The target is a DSBA-like thioredoxin domain-containing protein: MKNELHVFFDYICPFCLRAHNYLKELMTEYPDVPIVWHPCESHPRPDRYGPHSDLCIQGYFYALDHGVNHMDYHDRMYQAAFKDHVNIEDIDALGDYVSDMVDANDFKQSIRQGTYLKKLAESNKLAFEHSGVWAVPAYRMGDLKLDAVENVGVNKEQIRQILKGESNAAEK

The starting design is a 69-residue minibinder: SDEAIRELIKREENRKKHRAEKISEEELAALFEEVLKAPPDLAEAAKQHYAWEQKLEKDLAKKKKELEQ

The two are predicted to dock like this:
Amino acid sequence: MKNELHVFFDYICPFCLRAHNYLKELMTEYPDVPIVWHPCESHPRPDRYGPHSDLCIQGYFYALDHGVNHMDYHDRMYQAAFKDHVNIEDIDALGDYVSDMVDANDFKQSIRQGTYLKKLAESNKLAFEHSGVWAVPAYRMGDLKLDAVENVGVNKEQIRQILKGESNAAEK
Amino acid sequence: SDEAIRELIKREENRKKHRAEKISEEELAALFEEVLKAPPDLAEAAKQHYAWEQKLEKDLAKKKKELEQ
Repeated sequence: MKNELHVFFDYICPFCLRAHNYLKELMTEYPDVPIVWHPCESHPRPDRYGPHSDLCIQGYFYALDHGVNHMDYHDRMYQAAFKDHVNIEDIDALGDYVSDMVDANDFKQSIRQGTYLKKLAESNKLAFEHSGVWAVPAYRMGDLKLDAVENVGVNKEQIRQILKGESNAAEK
Repeated sequence: SDEAIRELIKREENRKKHRAEKISEEELAALFEEVLKAPPDLAEAAKQHYAWEQKLEKDLAKKKKELEQ
């Protein structure tokens, strides 16, 4: 039975974007490793250094409910944050930006109504309370752990090693 | 609210506990050089993120002192 790679990340973290690009390449080398995506807020409110990703993450849960491809949504959110500089703290701006992937009005209304606030809170708890994450990106596969160096991230070889089922600097 | 701020402080303290003790200065410099060689827009975002983290650390230390009074 194969182990799943659990990926903890935030759409507003540039080190997560870089690692996401590494993982996309590595997924072609390890196509049989299932990936479980765990978005989480590295800078939740009331942290005033933004932008905040809470709407982006709620949108991920909306996207899942509506059959949107995980990687397509992740790519779009990173593009929103780092390339197109979308106002991701504005529900209308975010909804308009993803209108080719979802029903924009339903997306906006679902998030505005707070439909995914509980899933957002649970996702943060999973990362920071239950999985021992202290910085993103972070990875868990069975007993193996890979954790970012704060403000540096991870490199591609570290991700390859955990995908191979091998320990990096982390203890098994 | 005070509860939300206390959670931010707890997470910052956990980050400090793990910061740097898992990597040498040489390894950190090598990883940082990799980040700085990134495309210009990603490199600028990484610098911005680093500046935010430093400001956050100082702000939370100040907030912690305020809550202790």

The site combines a hydrophobic patch at target Pro14 and Phe15, a loop from Glu41 to Pro51, and further loops bearing Trp134 and Val149 to Val152. The binder meets it with three helices. All structures and binding outcomes described here come from computational prediction, not measurement. Each variant is made from, and compared with, the best design so far, called the incumbent.

## Variant 1: positions 8 and 46

Binder leucine 8 changes to aspartate and alanine 46 to methionine. Leu8 rests against target Pro44, Pro46 and Asp47, and Ala46 against target Phe15. The pair is predicted to diminish binding and is dropped. No reliable pose emerges. Aspartate may be repelled by Asp47, or methionine may crowd Phe15, but their effects cannot be separated.

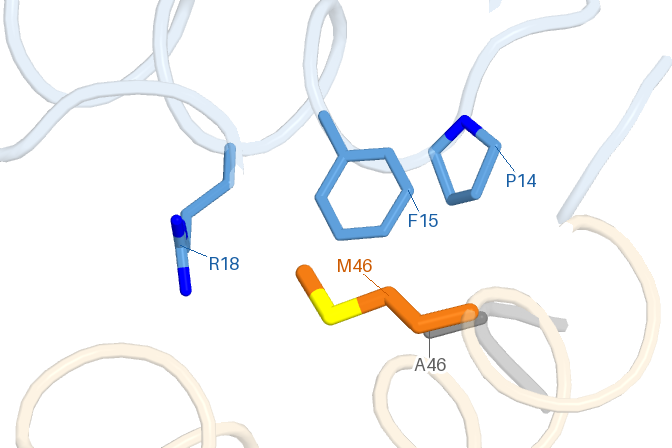
Alanine 46 to methionine near target Pro14, Phe15 and Arg18, with the old side chain gray, the new one orange and target residues blue. Here and below, any dashes link polar atoms that lie close in one sampled model; a bond that most other predictions lack is treated as absent in the text.

## Variant 2: position 19

Binder arginine 19, which forms a salt bridge with target Glu150, changes to phenylalanine. Predicted binding diminishes, so arginine stays. The ring contacts target Trp134, Ala135, Val149 and Glu150, but this wider packing apparently cannot replace the charge pair.

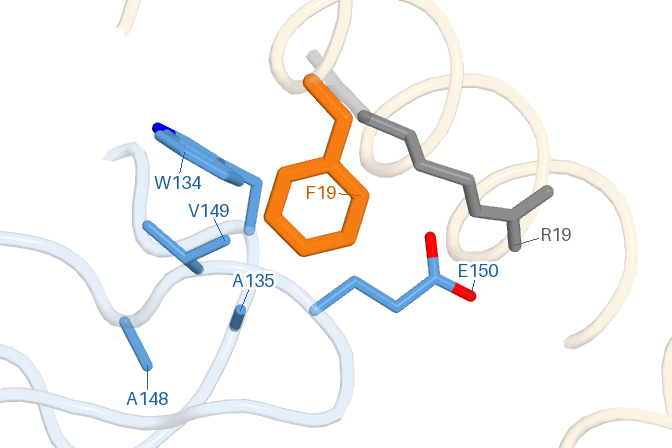
Arginine 19 to phenylalanine beside target Trp134, Ala135, Val149 and Glu150.

## Variant 3: position 39

In a binder loop, proline 39 changes to asparagine. The proline has no consistent contact with the target. This mutation is predicted to boost binding greatly and gives a new incumbent.

Asn39 only grazes target Arg18 and Tyr22. Elsewhere, binder Phe32 gains contact with target Asn151, and binder Glu53 moves its hydrogen bond from target His43 to Asn151. Proline restricts the backbone, so replacing it may let the flanking helices settle more favorably.

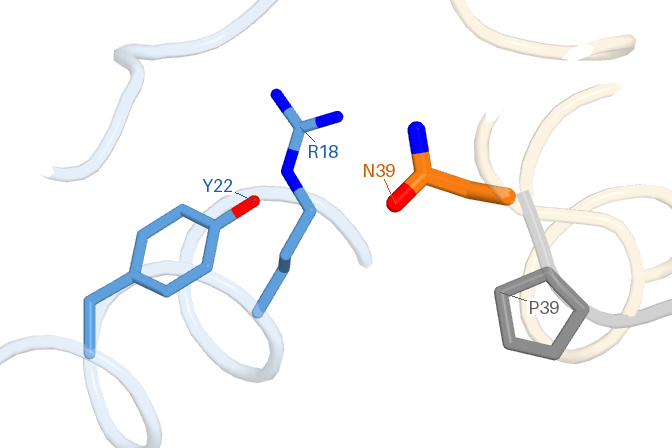
Proline 39 to asparagine near target Arg18 and Tyr22, with the old binder overlaid on the new pose.

## Variant 4: positions 42 and 50

Binder leucine 42 changes to phenylalanine and tyrosine 50 to isoleucine. Leu42 lies against target Pro14, Phe15 and Arg18, while Tyr50 just reaches target Asn151. Together the mutations are predicted to diminish binding, and neither is kept. Phe42 retains the same partners and Ile50 packs against Asn151, but binder Phe32 and Glu53 lose their respective contact and hydrogen bond with Asn151. That disturbance could explain the decline, and either mutation could cause it.

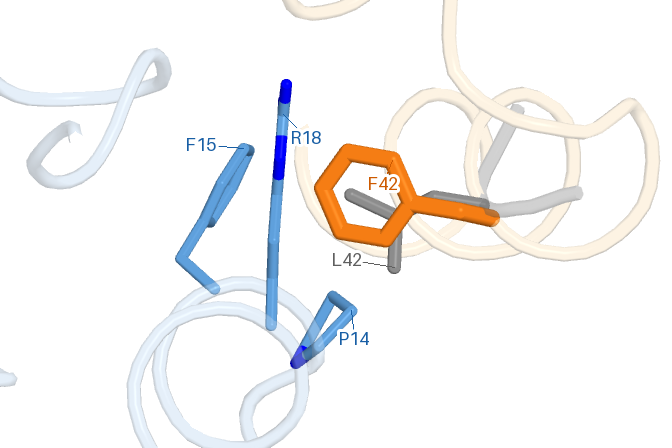
Leucine 42 to phenylalanine beside target Pro14, Phe15 and Arg18.

## Variant 5: position 56

In the binder's third helix, leucine 56, which touches target Asp47, changes to asparagine. The result is a predicted boost in binding, and this variant becomes the incumbent. Asn56 contacts target Asp47 and Tyr49 and hydrogen-bonds to the backbone of Arg48 and Tyr49. Its amide probably suits this loop because it can satisfy polar backbone groups that leucine cannot.

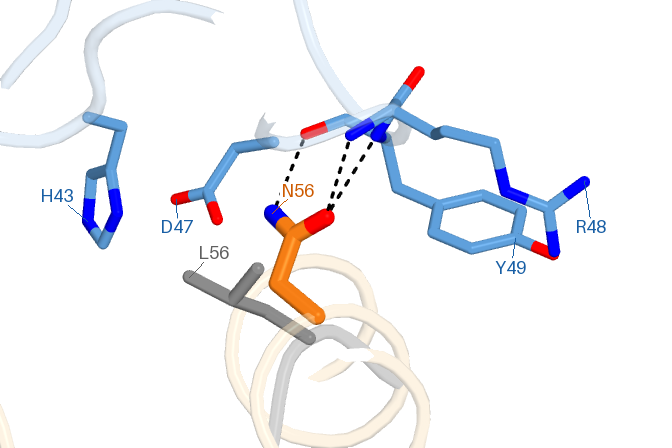
Leucine 56 to asparagine beside target His43, Asp47, Arg48 and Tyr49.

## Variant 6: positions 14 and 22

Binder asparagine 14 changes to glutamate and lysine 22 to leucine. Asn14 brushes target Trp134, and Lys22 lies against it. Predicted binding is essentially unchanged, so the incumbent stands. Glu14 now packs against Trp134, whereas Leu22 has no lasting target contact. The gain and loss may offset each other.

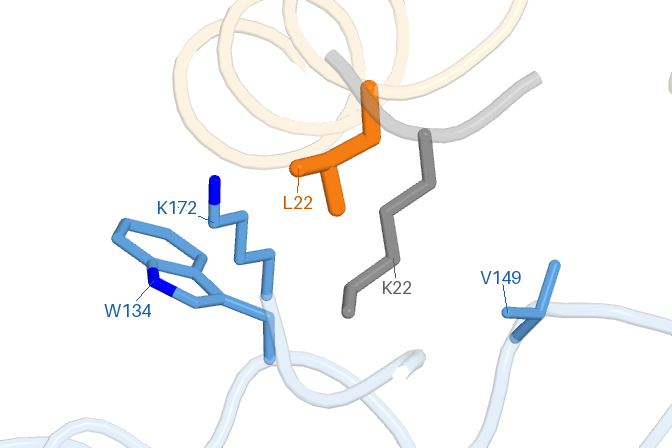
Lysine 22 to leucine near target Trp134, Val149 and Lys172.

## Variant 7: positions 18 and 31

Binder histidine 18 changes to glutamine and leucine 31 to lysine. The old residues touch target Trp134 and Val152, respectively. The combination is predicted to boost binding, and both mutations are carried forward. Each new residue keeps the same partner, so the contacts neither explain the gain nor assign it to one mutation. Lysine's hydrocarbon stem may stand in for leucine against the valine.

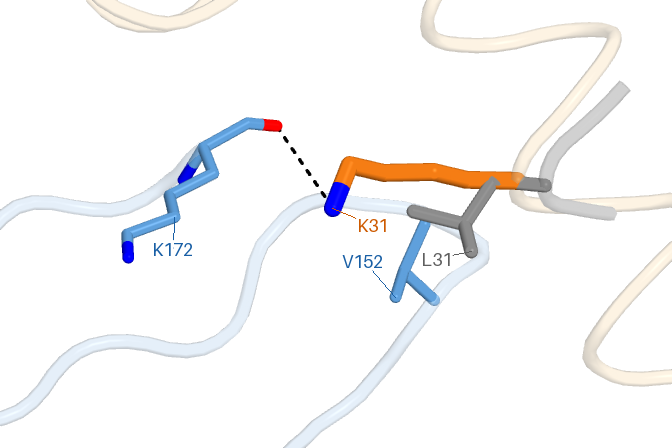
Leucine 31 to lysine near target Val152 and Lys172.

## Variant 8: positions 5 and 32

Binder isoleucine 5 changes to valine and phenylalanine 32 to tryptophan. Ile5 lightly touches target Pro46, and Phe32 rests on target Asn151. Predicted binding diminishes sharply, and the pair is discarded.

The binder shifts, leaving Val5 grazing target Glu129 and Trp32 without a stable partner. The salt bridge from binder Arg15 to target Glu150 disappears, as does the contact of binder Ala46 with target Phe15. The bulkier tryptophan may drive the shift, although it is not tested alone.

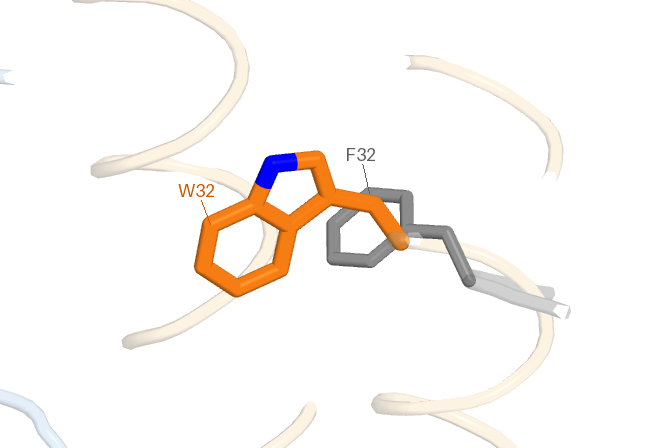
Phenylalanine 32 to tryptophan, with the old binder overlaid on the new pose.

## Variant 9: positions 18 and 46

Binder glutamine 18, against target Trp134, changes to leucine, and alanine 46, against target Phe15, changes to glutamate. These mutations are predicted to diminish binding greatly and are not retained. The model cannot place the binder reliably. A charge beside Phe15 is a plausible cause, but Leu18 may contribute.

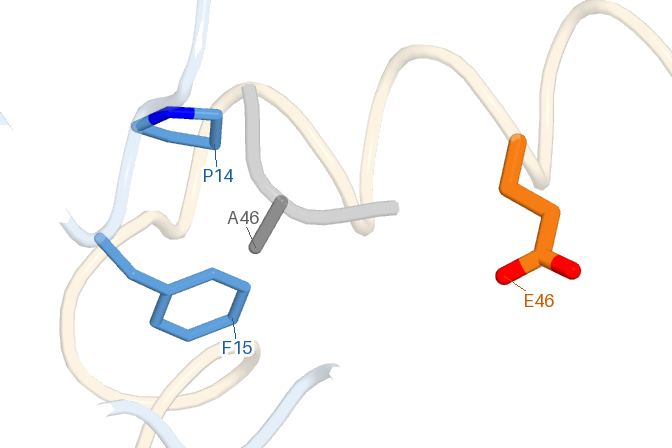
Alanine 46 to glutamate near target Pro14 and Phe15, overlaid on the incumbent's pose.

## Variant 10: position 59

Binder aspartate 59, the salt-bridge partner of target Arg48, changes to glutamate. Although the charge is preserved, predicted binding diminishes steeply, and aspartate stays. With no dependable pose, new contacts are unknown. The extra methylene group may put the carboxylate out of position.

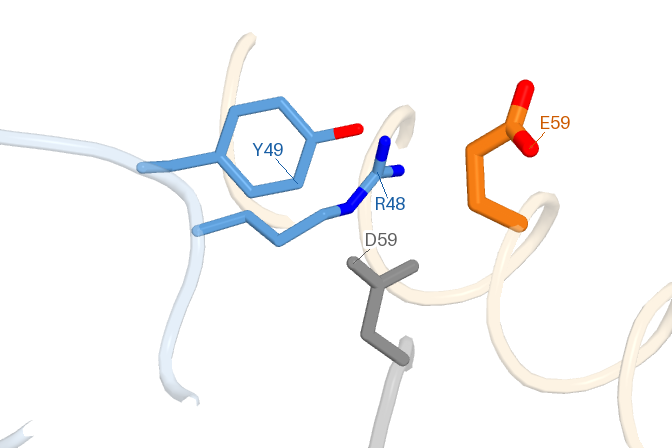
Aspartate 59 to glutamate near target Arg48 and Tyr49, overlaid on the incumbent's pose.

## Variant 11: position 46

Binder alanine 46, whose methyl group meets target Phe15, changes to asparagine. This single mutation is predicted to diminish binding severely and is rejected. The binder's placement becomes uncertain. Space beside Phe15 is probably tight, which would also fit the double mutants carrying methionine or glutamate here.

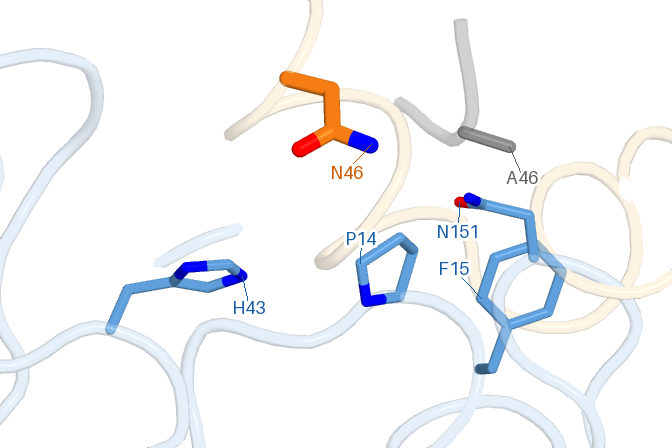
Alanine 46 to asparagine near target Pro14, Phe15, His43 and Asn151, overlaid on the incumbent's pose.

## Variant 12: position 59

Binder aspartate 59, paired with target Arg48, now changes to threonine. The prediction is for greatly diminished binding, so the incumbent remains. No trustworthy complex results. Neutral threonine cannot form a salt bridge, and taken with glutamate, it suggests that both charge and reach matter.

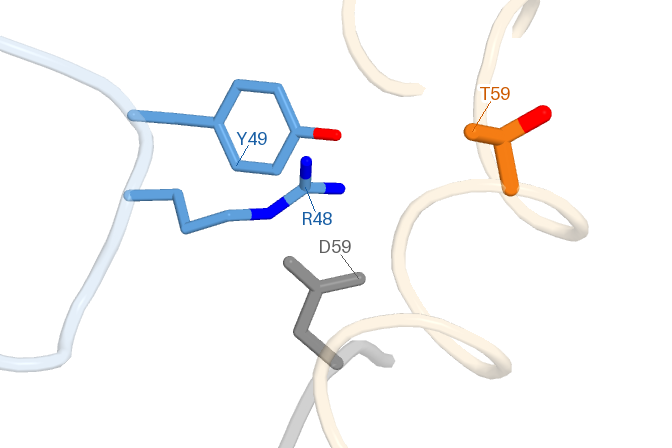
Aspartate 59 to threonine near target Arg48 and Tyr49, overlaid on the incumbent's pose.

## Variant 13: position 42

Binder leucine 42, which covers target Pro14, Phe15 and Arg18, changes to serine. Binding is predicted to diminish by a wide margin, and leucine is retained. The pose is poorly defined. Small, polar serine probably leaves the hydrophobic patch inadequately covered.

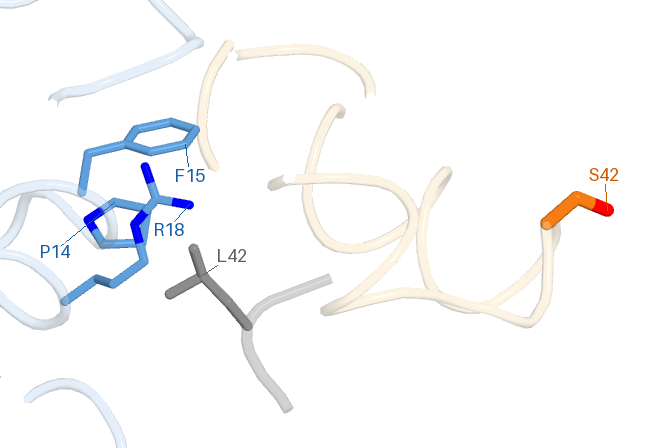
Leucine 42 to serine near target Pro14, Phe15 and Arg18, overlaid on the incumbent's pose.

## Variant 14: position 49

Binder histidine 49, which touches target Pro14, changes to tyrosine. The mutation is predicted to diminish binding and is set aside.

The new ring contacts target Ile12, Cys13, Pro14, Phe15 and His43, and the residue hydrogen-bonds to target Ser42. However, binder Glu53 loses its hydrogen bond to target Asn151, and binder Asn56 loses its bond to the backbone of target Arg48. Accommodating tyrosine may cost its neighbors more than it gains.

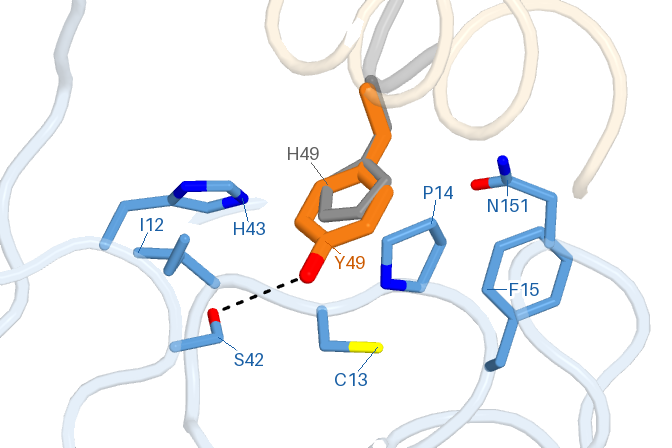
Histidine 49 to tyrosine among target Ile12, Cys13, Pro14, Phe15, Ser42 and His43.

## Variant 15: position 31

In the binder's second helix, lysine 31, resting on target Val152, changes to tyrosine. Predicted binding is greatly diminished, so lysine stays. No convincing pose is available to show why. A rigid ring may fit poorly where leucine and lysine both find room.

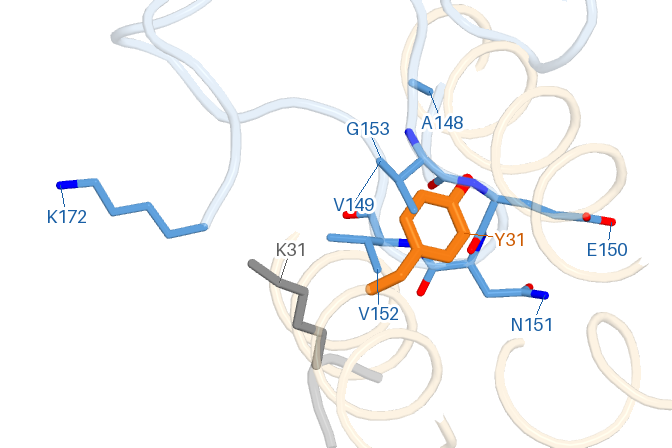
Lysine 31 to tyrosine near target Val149, Val152 and Lys172, overlaid on the incumbent's pose.

## Variant 16: position 8

In the binder's first helix, leucine 8, seated against target Pro44 and Pro46, changes to phenylalanine. This is predicted to diminish binding drastically, and the incumbent holds. The new contacts cannot be read with confidence. Both residues are hydrophobic, so the likelier difficulty is size or shape.

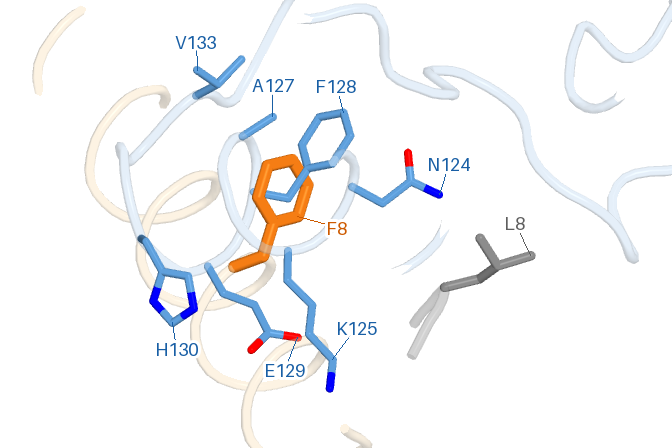
Leucine 8 to phenylalanine near target Phe128 and Glu129, overlaid on the incumbent's pose.

## Variant 17: position 39

Binder asparagine 39, which skims target Arg18 and Tyr22, changes back to proline. The reversal is predicted to diminish binding, and asparagine is kept. Pro39 again has no persistent target contact. Binder Val35 loses contact with target Val152, binder Leu42 with target Phe15, and the hydrogen bond from binder Glu53 to target Asn151 disappears. This supports the inference that the loop acts by positioning the helices.

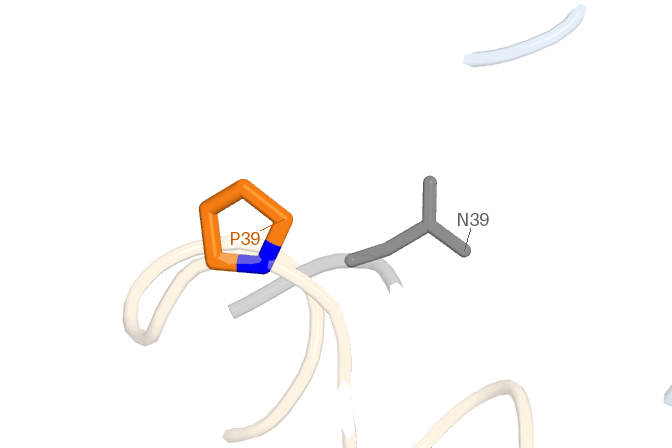
Asparagine 39 to proline, with the old binder overlaid on the new pose.

## What the predictions favor

The best design overall is variant 7: SDEAIRELIKREENRKKQRAEKISEEELAAKFEEVLKANPDLAEAAKQHYAWEQKNEKDLAKKKKELEQ

It carries histidine 18 to glutamine, leucine 31 to lysine, proline 39 to asparagine and leucine 56 to asparagine. Together these are predicted to boost binding greatly over the start, and the interface is modelled with confidence.

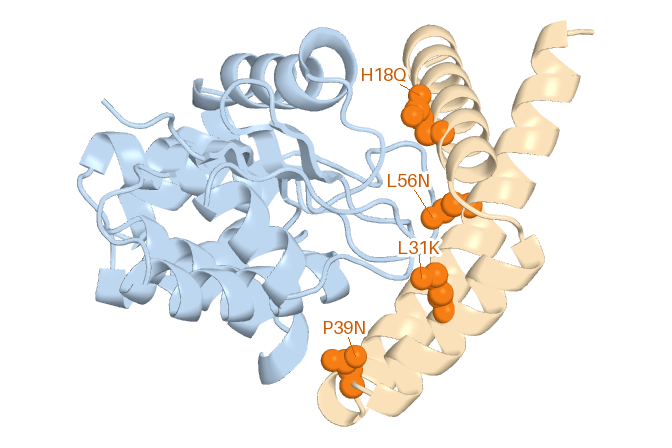
The final complex, with the target pale blue, the binder pale orange and side chains that differ from the start as orange spheres.

At the hydrophobic patches, the predictions favor closely fitted aliphatic side chains: binder Leu42 and the small Ala46 over target Pro14 and Phe15, and binder Leu8 against target Pro44 and Pro46. Along the loops, they favor well-placed polar groups. Binder Asp59 offers a short acid to target Arg48, and binder Asn56 offers an amide to the neighboring backbone. Binder Arg15 and Arg19 pair with target Glu150, while binder Glu53 hydrogen-bonds to target Asn151.

The predictions also prefer asparagine to proline at binder position 39, and Gln18 with Lys31 as a pair. They argue against enlarging Ala46, shrinking Leu42 to a polar residue, or altering the length or charge of Asp59. Larger aromatic side chains are disfavored in every variant that introduces one, even when they touch more of the target.